Researcher: The target is a Dabb family protein from Cyanobacteriota: MNVYSILLTGLTLGSFSVSLPVSREVQRRHANSSIVRHIVLVDLKPEVSQAEIDELVEVGLYQLQKIPGVLTLEFGETARDDRPVHIGDYDLAIYMEFENLADLDRYRSHPVHEDFVADYQHLWDGIRVLDFYGQSLDR

The starting nanobody, numbered sequentially along its chain, is: QVQLQESGGGLVQAGGSLRLSCAASGSVSTKNIRTWYRQAPGKQREWVATMNRNGDLFYASSVEGRFTLSRDNAKNTVYLQMNSLKPEDTAVYYCNLRQDGASYWGQGTQVTVSS

Here is the predicted structure of the unmutated complex.
């Protein structure tokens, strides 16, 4: 959505090329440069052993962290699922951060990522993915 | 199509060393994954170490710094050098080879670490 028309205070509105207040379009462009959070929920097959899970996690942590553009990588398990709003029907979660969507796309197509998936995808029945922009109060 | 044979197990005092071997025979791909697992009596099988299809090495936190994987391509053999052994390392050690969607297991070799 391209909603603009509101200029920040302290600058002159006009037809000139001026350093006016940041418009909504400039704010949208800055938001699009926000860190991308990538969450993968992994449903493992019932026969997968703890040994296979440990292997998957350790290999994944070391192998995928080396891919260019990966800022953060964590594997984890469900911390709690005791509320109706909790998603609790997954076995592993993978949390990642990227500078932008382009870096995430390069990660997903990177040969190291493709090899990892090829080596381990037999362990899972499926995945569900959330990708979102983060916003926080920076100083 | 692929057969694995572990060797090198035995009895050793705590602090000692052993080197396990896993020789593979048959139609071994150049893009294979070699993994060591271990299982102590009454416990679940535990992952120990993996060499991935590109030769990268990964270790369980319980053995990192003490155990080292290596391979000899001419012999299709993977080695697990085990140093600073502890009584909790006592287990049957199994090697595994994965390639082309198939998984192959050795028969296991006993490692016993006395205190």
């Amino acid at each position: 959505m391209n909603v603009y028309s509101i200029l920040l205070t302290g600058l002159t509105l006009g037809s000139f090329s001026v350093s006016l207040p940041v418009s909504r379009e400039v704010q949208r462009r800055h938001a699009n440069s926000s860190i991308v959070r990538h969450i993968v929920l992994v449903d493992l097959k019932p026969e997968v052993s703890q040994a296979e899970i440990d292997e998957l996690v350790e290999v994944g942590l070391y192998q995928l962290q080396k891919i260019p553009g990966v800022l953060t990588l964590e594997f984890g398990e469900t911390a709690r699922d005791d509320r109706p709003v909790h998603i609790g029907d997954y076995d592993l979660a993978i949390y990642m951060e990227f500078e932008n969507l382009a870096d995430l796309d390069r990660y997903r197509s990177h040969p190291v990522h493709e090899d990892f998936v090829a080596d381990y995808q037999h362990l899972w029945d499926g995945i569900r993915v959330l990708d979102f922009y983060g916003q926080s109060l920076d100083r | 199509q692929v057969q694995l044979q572990e060797s090198g197990g035995g009895l050793v005092q705590a602090g000692g060393s052993l080197r396990l071997s896993c020789a593979a025979s048959g139609s071994v791909s150049t893009k294979n994954i070699r993994t060591w697992y271990r299982q102590a009596p009454g416990k679940q099988r535990e992952w120990v170490a993996t060499m991935n299809r590109n030769g990268d090495l990964f270790y369980a936190s319980s053995v990192e710094g003490r155990f080292t994987l290596s391979r000899d391509n001419a012999k299709n053999t993977v080695y697990l050098q085990m140093n600073s052994l502890k009584p909790e390392d006592t287990a049957v050690y199994y090697c595994n080879l994965r390639q082309d969607g198939a998984s192959y297991w050795g028969q296991g070799t006993q490692v016993t670490v006395s205190s």

Modeller: All structures and binding effects here are computed, not measured.

Researcher: The first round is D56N, at a binder CDR2 residue with no steady target contact. Good idea or bad idea?

Modeller: Bad idea; predicted binding drops sharply. The variant can't be placed reliably on the target, and the contacts don't explain why.

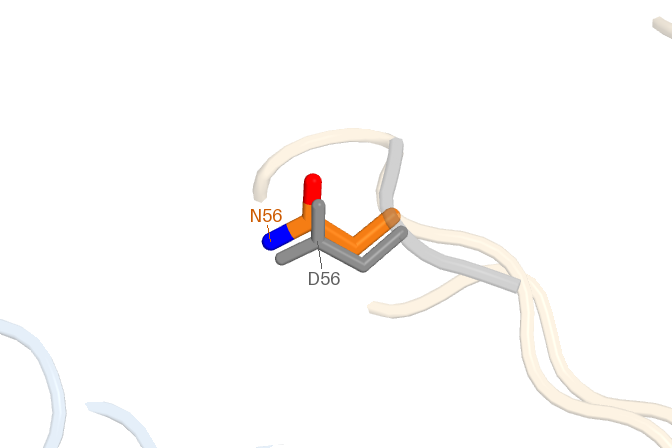
D56N, with no target residue near enough to draw; close-ups show old side chains gray, new ones orange and target residues blue. Each close-up shows one of several predicted models, with close polar atoms joined by dashes; the text goes by what most predictions agree on, which may be fewer bonds.

Researcher: In CDR2, T50 rests against target V59 and N54 hydrogen-bonds to target D115. With T50G and N54Q together, would binding suffer?

Modeller: Yes, predicted binding suffers badly, and no dependable pose emerges. Glycine may loosen the backbone and glutamine may overreach, but neither swap can be singled out.

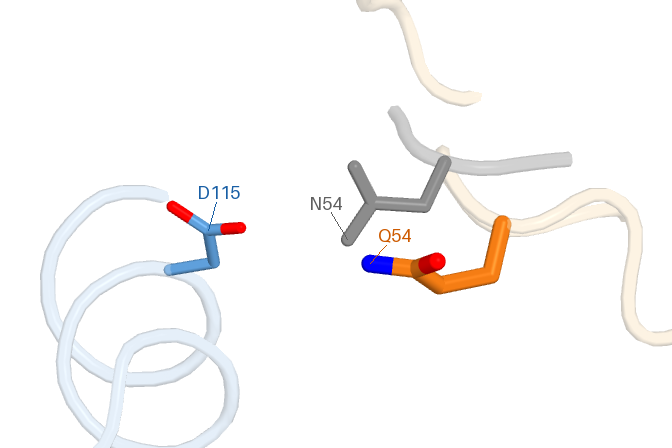
N54Q beside target D115.

Researcher: Y59 in CDR2 grazes target E58, and R98 in CDR3 forms a salt bridge with target E55. Do Y59F and R98Y together strengthen the hold?

Modeller: Yes, predicted binding strengthens, and both carry forward. F59 still only grazes E58, while Y98 lies against target D119 and H122, hydrogen-bonding to the histidine. That may outweigh the lost bridge and binder E64's new proximity to the like-charged E58, though neither swap is isolated.

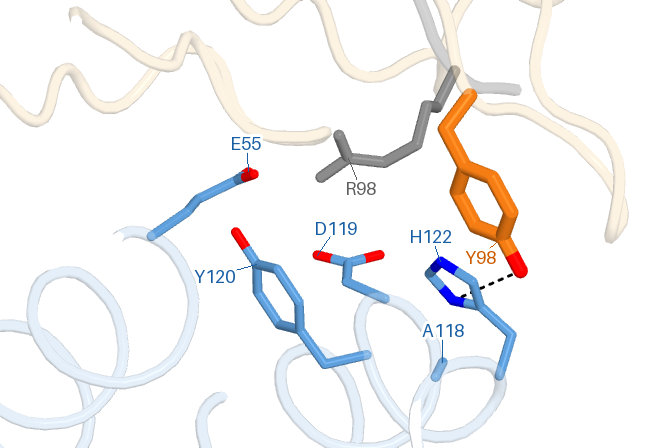
R98Y with target E55, A118, D119, Y120 and H122.

Researcher: I33 in CDR1 sits against target D119. Where does I33L stand relative to the best design so far?

Modeller: Ahead in predicted binding, so it stays. L33 also reaches target Y120, and binder Y37 picks up target E52, although Y98 loses its hydrogen bond. Leucine branches farther from the backbone, which probably fits this spot better.

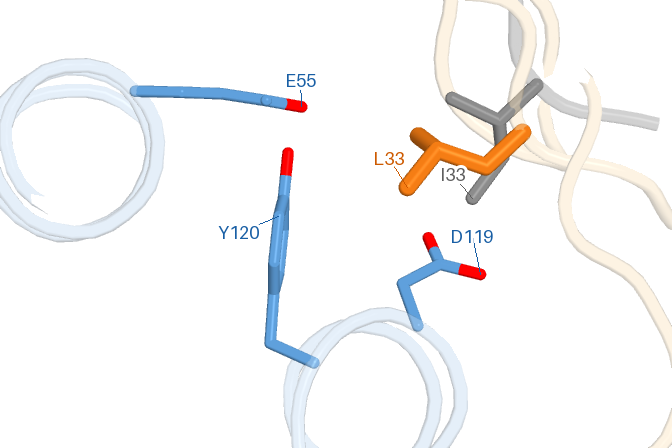
I33L with target E55, D119 and Y120.

Researcher: R53 in CDR2 lies along target D115 and D119, salt-bridging to the latter. Is R53Y expected to enhance or reduce affinity?

Modeller: It's expected to reduce it greatly. Y53 touches and hydrogen-bonds to D115, and binder W47 gains target D54, but the bridge and N54's bond to D115 disappear. This acidic patch seems to want a positive charge.

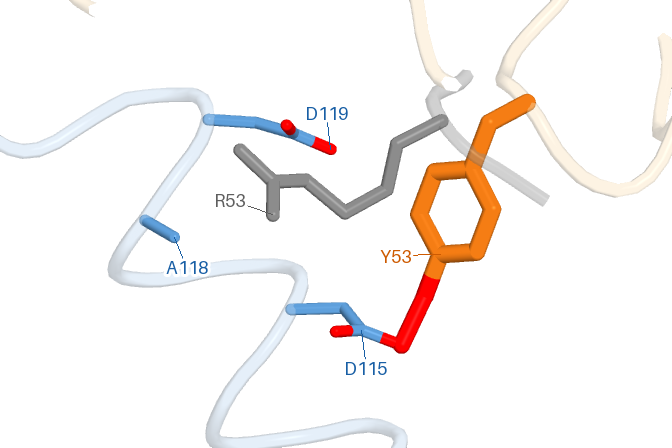
R53Y with target D115, A118 and D119.

Researcher: F58 in CDR2 nestles against target V59, Y62 and Q63, and Y98 against target D119 and H122. Do F58S and Y98F together make a better binder?

Modeller: No, a much worse one by prediction, with no trustworthy placement. A ring and a hydroxyl are lost together, so this round can't apportion the damage.

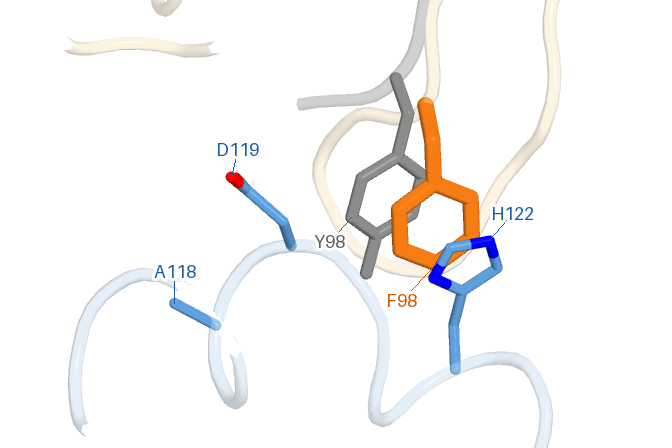
Y98F overlaid on the earlier pose, with target A118, D119 and H122.

Researcher: How about F58H, at that same contact with target V59, Y62 and Q63: good idea or bad?

Modeller: Bad; predicted affinity falls steeply and the pose becomes uncertain. Histidine is smaller and more polar, so it likely covers the greasy valine and tyrosine surfaces poorly.

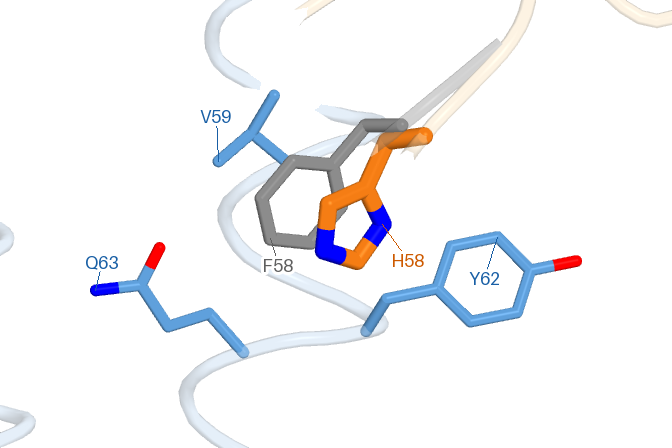
F58H overlaid on the earlier pose, with target V59, Y62 and Q63.

Researcher: T35 in CDR1 now touches and hydrogen-bonds to target E55. Would binding suffer with T35N?

Modeller: Yes, severely, the predictions say, and they settle on no clear arrangement. Asparagine can donate hydrogen bonds too, but its longer reach may misplace the donor.

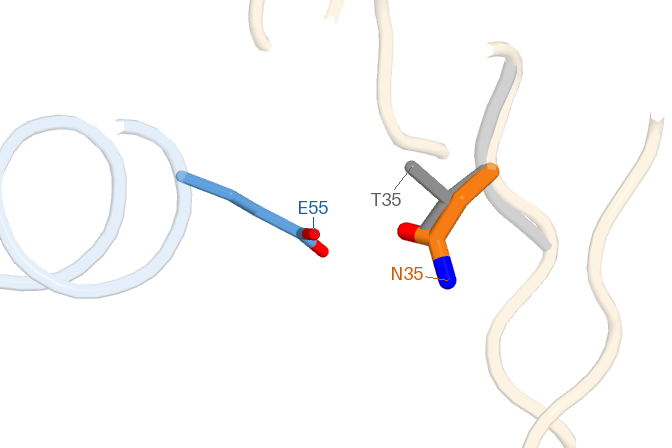
T35N overlaid on the earlier pose, with target E55.

Researcher: L33 contacts target D119 and Y120, and F58 covers target V59, Y62 and Q63. Do L33F and F58D together tighten the grip?

Modeller: No, predicted binding gets far weaker, without a reliable pose. Aspartate plausibly suits a hydrophobic patch on an acidic helix badly, but the swap at 33 could also contribute.

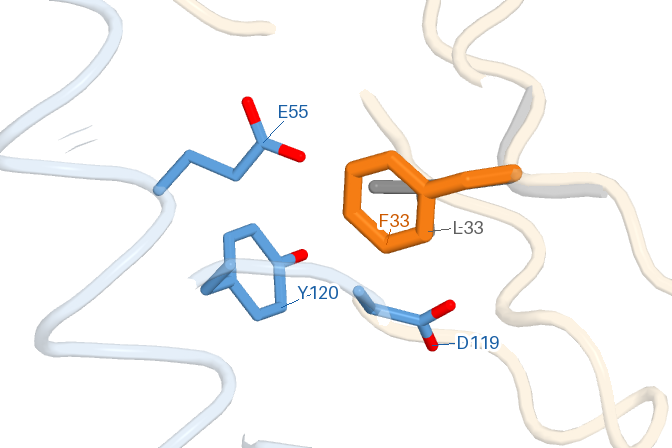
L33F overlaid on the earlier pose, with target E55, D119 and Y120.

Researcher: Where does L33F alone stand, replacing that leucine against target D119 and Y120?

Modeller: Far behind the best design so far in predicted binding. F33 touches the same residues and Y98 regains its bond to target H122, but binder N52 loses its hydrogen bond to target Q63. The bulkier ring may nudge the binder out of position.

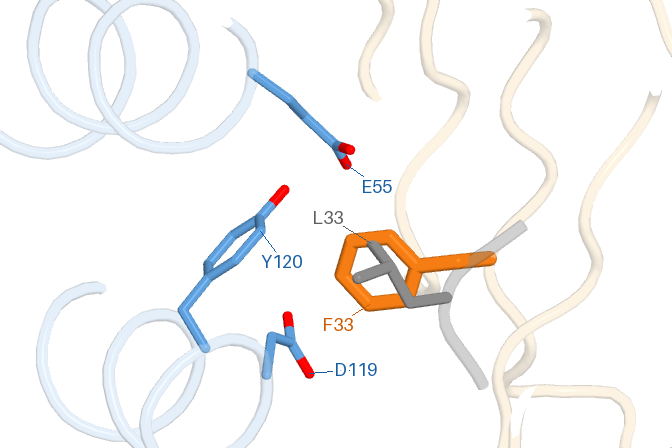
L33F with target E55, D119 and Y120.

Researcher: And L33D, at the same spot by target D119 and Y120: enhancing or reducing?

Modeller: Expected to be strongly reducing, with no convincing fit. It would remove a hydrophobic partner for Y120 and probably repel D119.

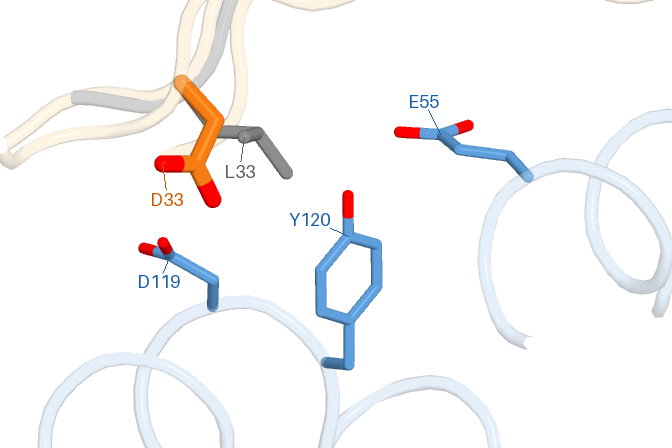
L33D overlaid on the earlier pose, with target E55, D119 and Y120.

Researcher: Y98 leans on target D119 and H122. Does Y98N make a better binder?

Modeller: No, a far worse one in the predictions. N98 touches and hydrogen-bonds to H122 but leaves D119, and binder N52 loses its bond to target Q63. Asparagine may be too short to reach the histidine without shifting the binder.

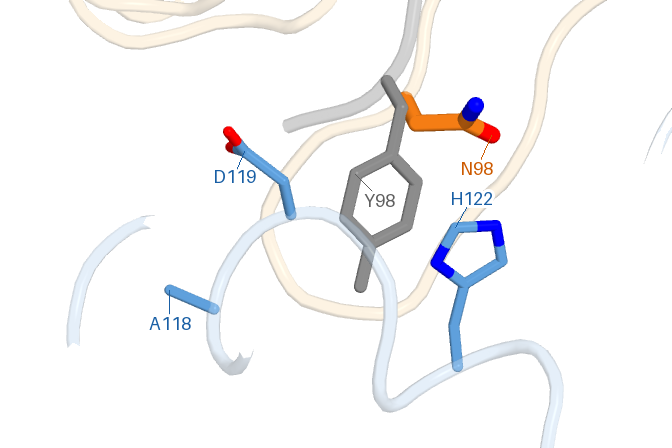
Y98N with target A118, D119 and H122.

Researcher: R53M replaces the arginine that touches target D115 and bridges to D119. Good idea or bad?

Modeller: Bad; modelled binding drops a long way. M53 still touches D119, but loses D115 and the bridge. As with tyrosine, a large neutral side chain apparently can't replace the charge.

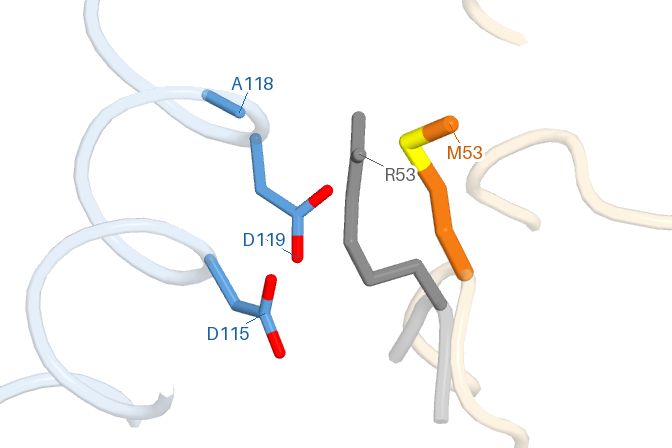
R53M with target D115, A118 and D119.

Researcher: If Y98F were made alone, at the contact with target D119 and H122, would binding suffer?

Modeller: Yes, predicted binding suffers heavily and the placement is unreliable. Only the hydroxyl is removed, suggesting that a polar tip matters, though Y98 shows no steady hydrogen bond in the best design so far.

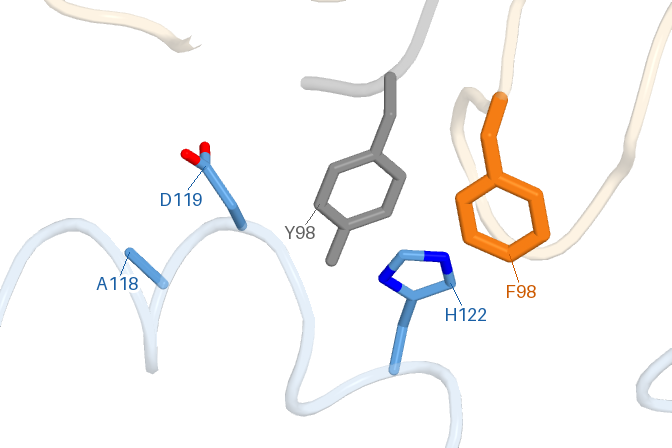
Y98F with target A118, D119 and H122.

Researcher: N54 hydrogen-bonds to target D115. Does N54K strengthen the hold?

Modeller: No, predicted binding is much weaker. K54 merely brushes target V112 and D115, and the bond is gone. Opposite charge seems of little use when the side chain doesn't line up with its partner.

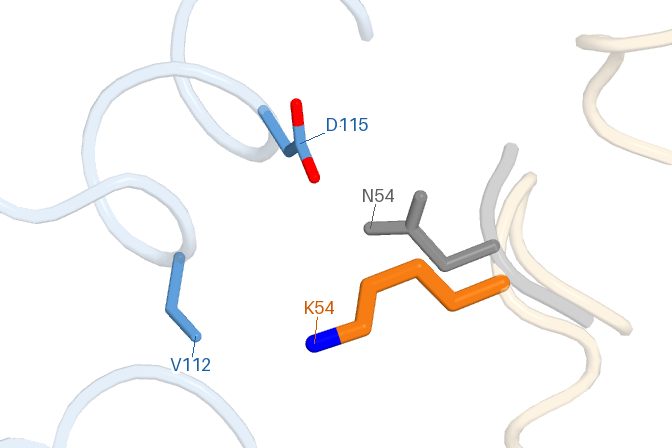
N54K with target V112 and D115.

Researcher: T50 now hydrogen-bonds to target E55. Where does T50A stand?

Modeller: Ahead in predicted binding, and it carries forward. A50 only skims target E55, V59 and Y120, but binder W47 gains V59, while R53 gains target A118 and a backbone hydrogen bond to D119. A smaller side chain probably lets its neighbours settle closer.

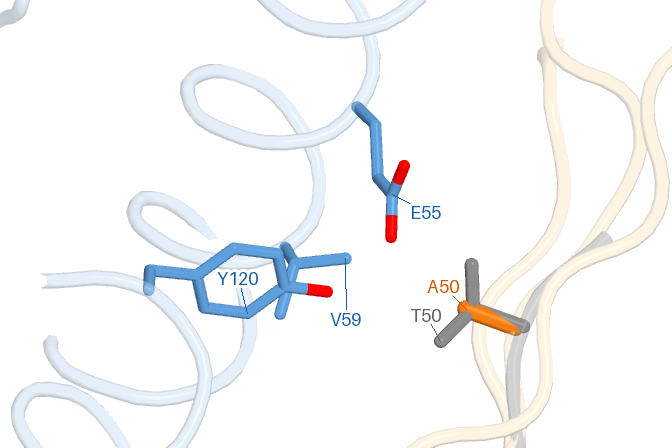
T50A with target E55, V59 and Y120.

Researcher: Y98 still rests on target D119 and H122. Is Y98Q expected to enhance or reduce affinity?

Modeller: Neither; it's expected to be about level, so tyrosine stays. Q98 touches and hydrogen-bonds to H122, while D119 drops away and binder W47 loses target V59. Glutamine may offer the reach asparagine lacks and the polarity phenylalanine lacks, although those were tried before T50A.

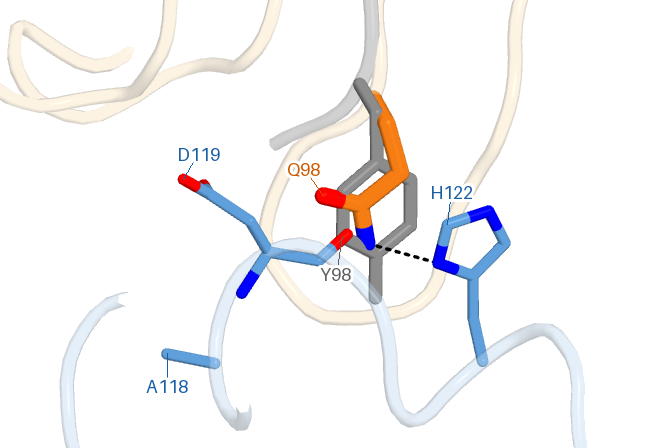
Y98Q with target A118, D119 and H122.

Researcher: Which design is best overall?

Modeller: The one carrying I33L, T50A, Y59F and R98Y, with a confidently modelled interface and far better predicted binding than the start: QVQLQESGGGLVQAGGSLRLSCAASGSVSTKNLRTWYRQAPGKQREWVAAMNRNGDLFFASSVEGRFTLSRDNAKNTVYLQMNSLKPEDTAVYYCNLYQDGASYWGQGTQVTVSS

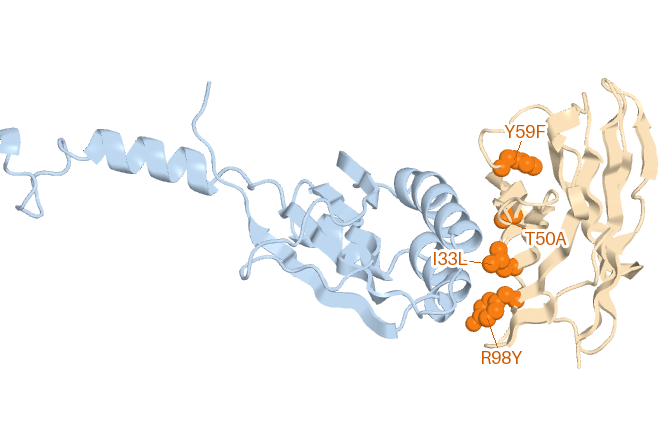
The final complex, with the target pale blue, the binder pale orange and side chains that differ from the start as orange spheres.

Researcher: What does this target want from a binder?

Modeller: The predictions favor a close fit across two acidic helical stretches. Along target A51 to Q63, binder T35 and framework Y37 hydrogen-bond to E55, and N52 to Q63. W47 and F58 supply large rings around V59, though W47, Y37 and N52 are never varied.

Along target D115 to H122, they favor positively charged arginine at binder position 53, a short hydrogen-bonding asparagine at 54, mid-sized hydrophobic leucine at 33, and a long, neutral, polar-tipped tyrosine or glutamine at 98. Between the stretches, position 50 does best with a small alanine.

They disfavor a ring or an acid at 33, a neutral residue at 53, a smaller polar one at 58, lysine at 54, phenylalanine or asparagine at 98, and asparagine at 35 or 56, even though D56 makes no steady contact.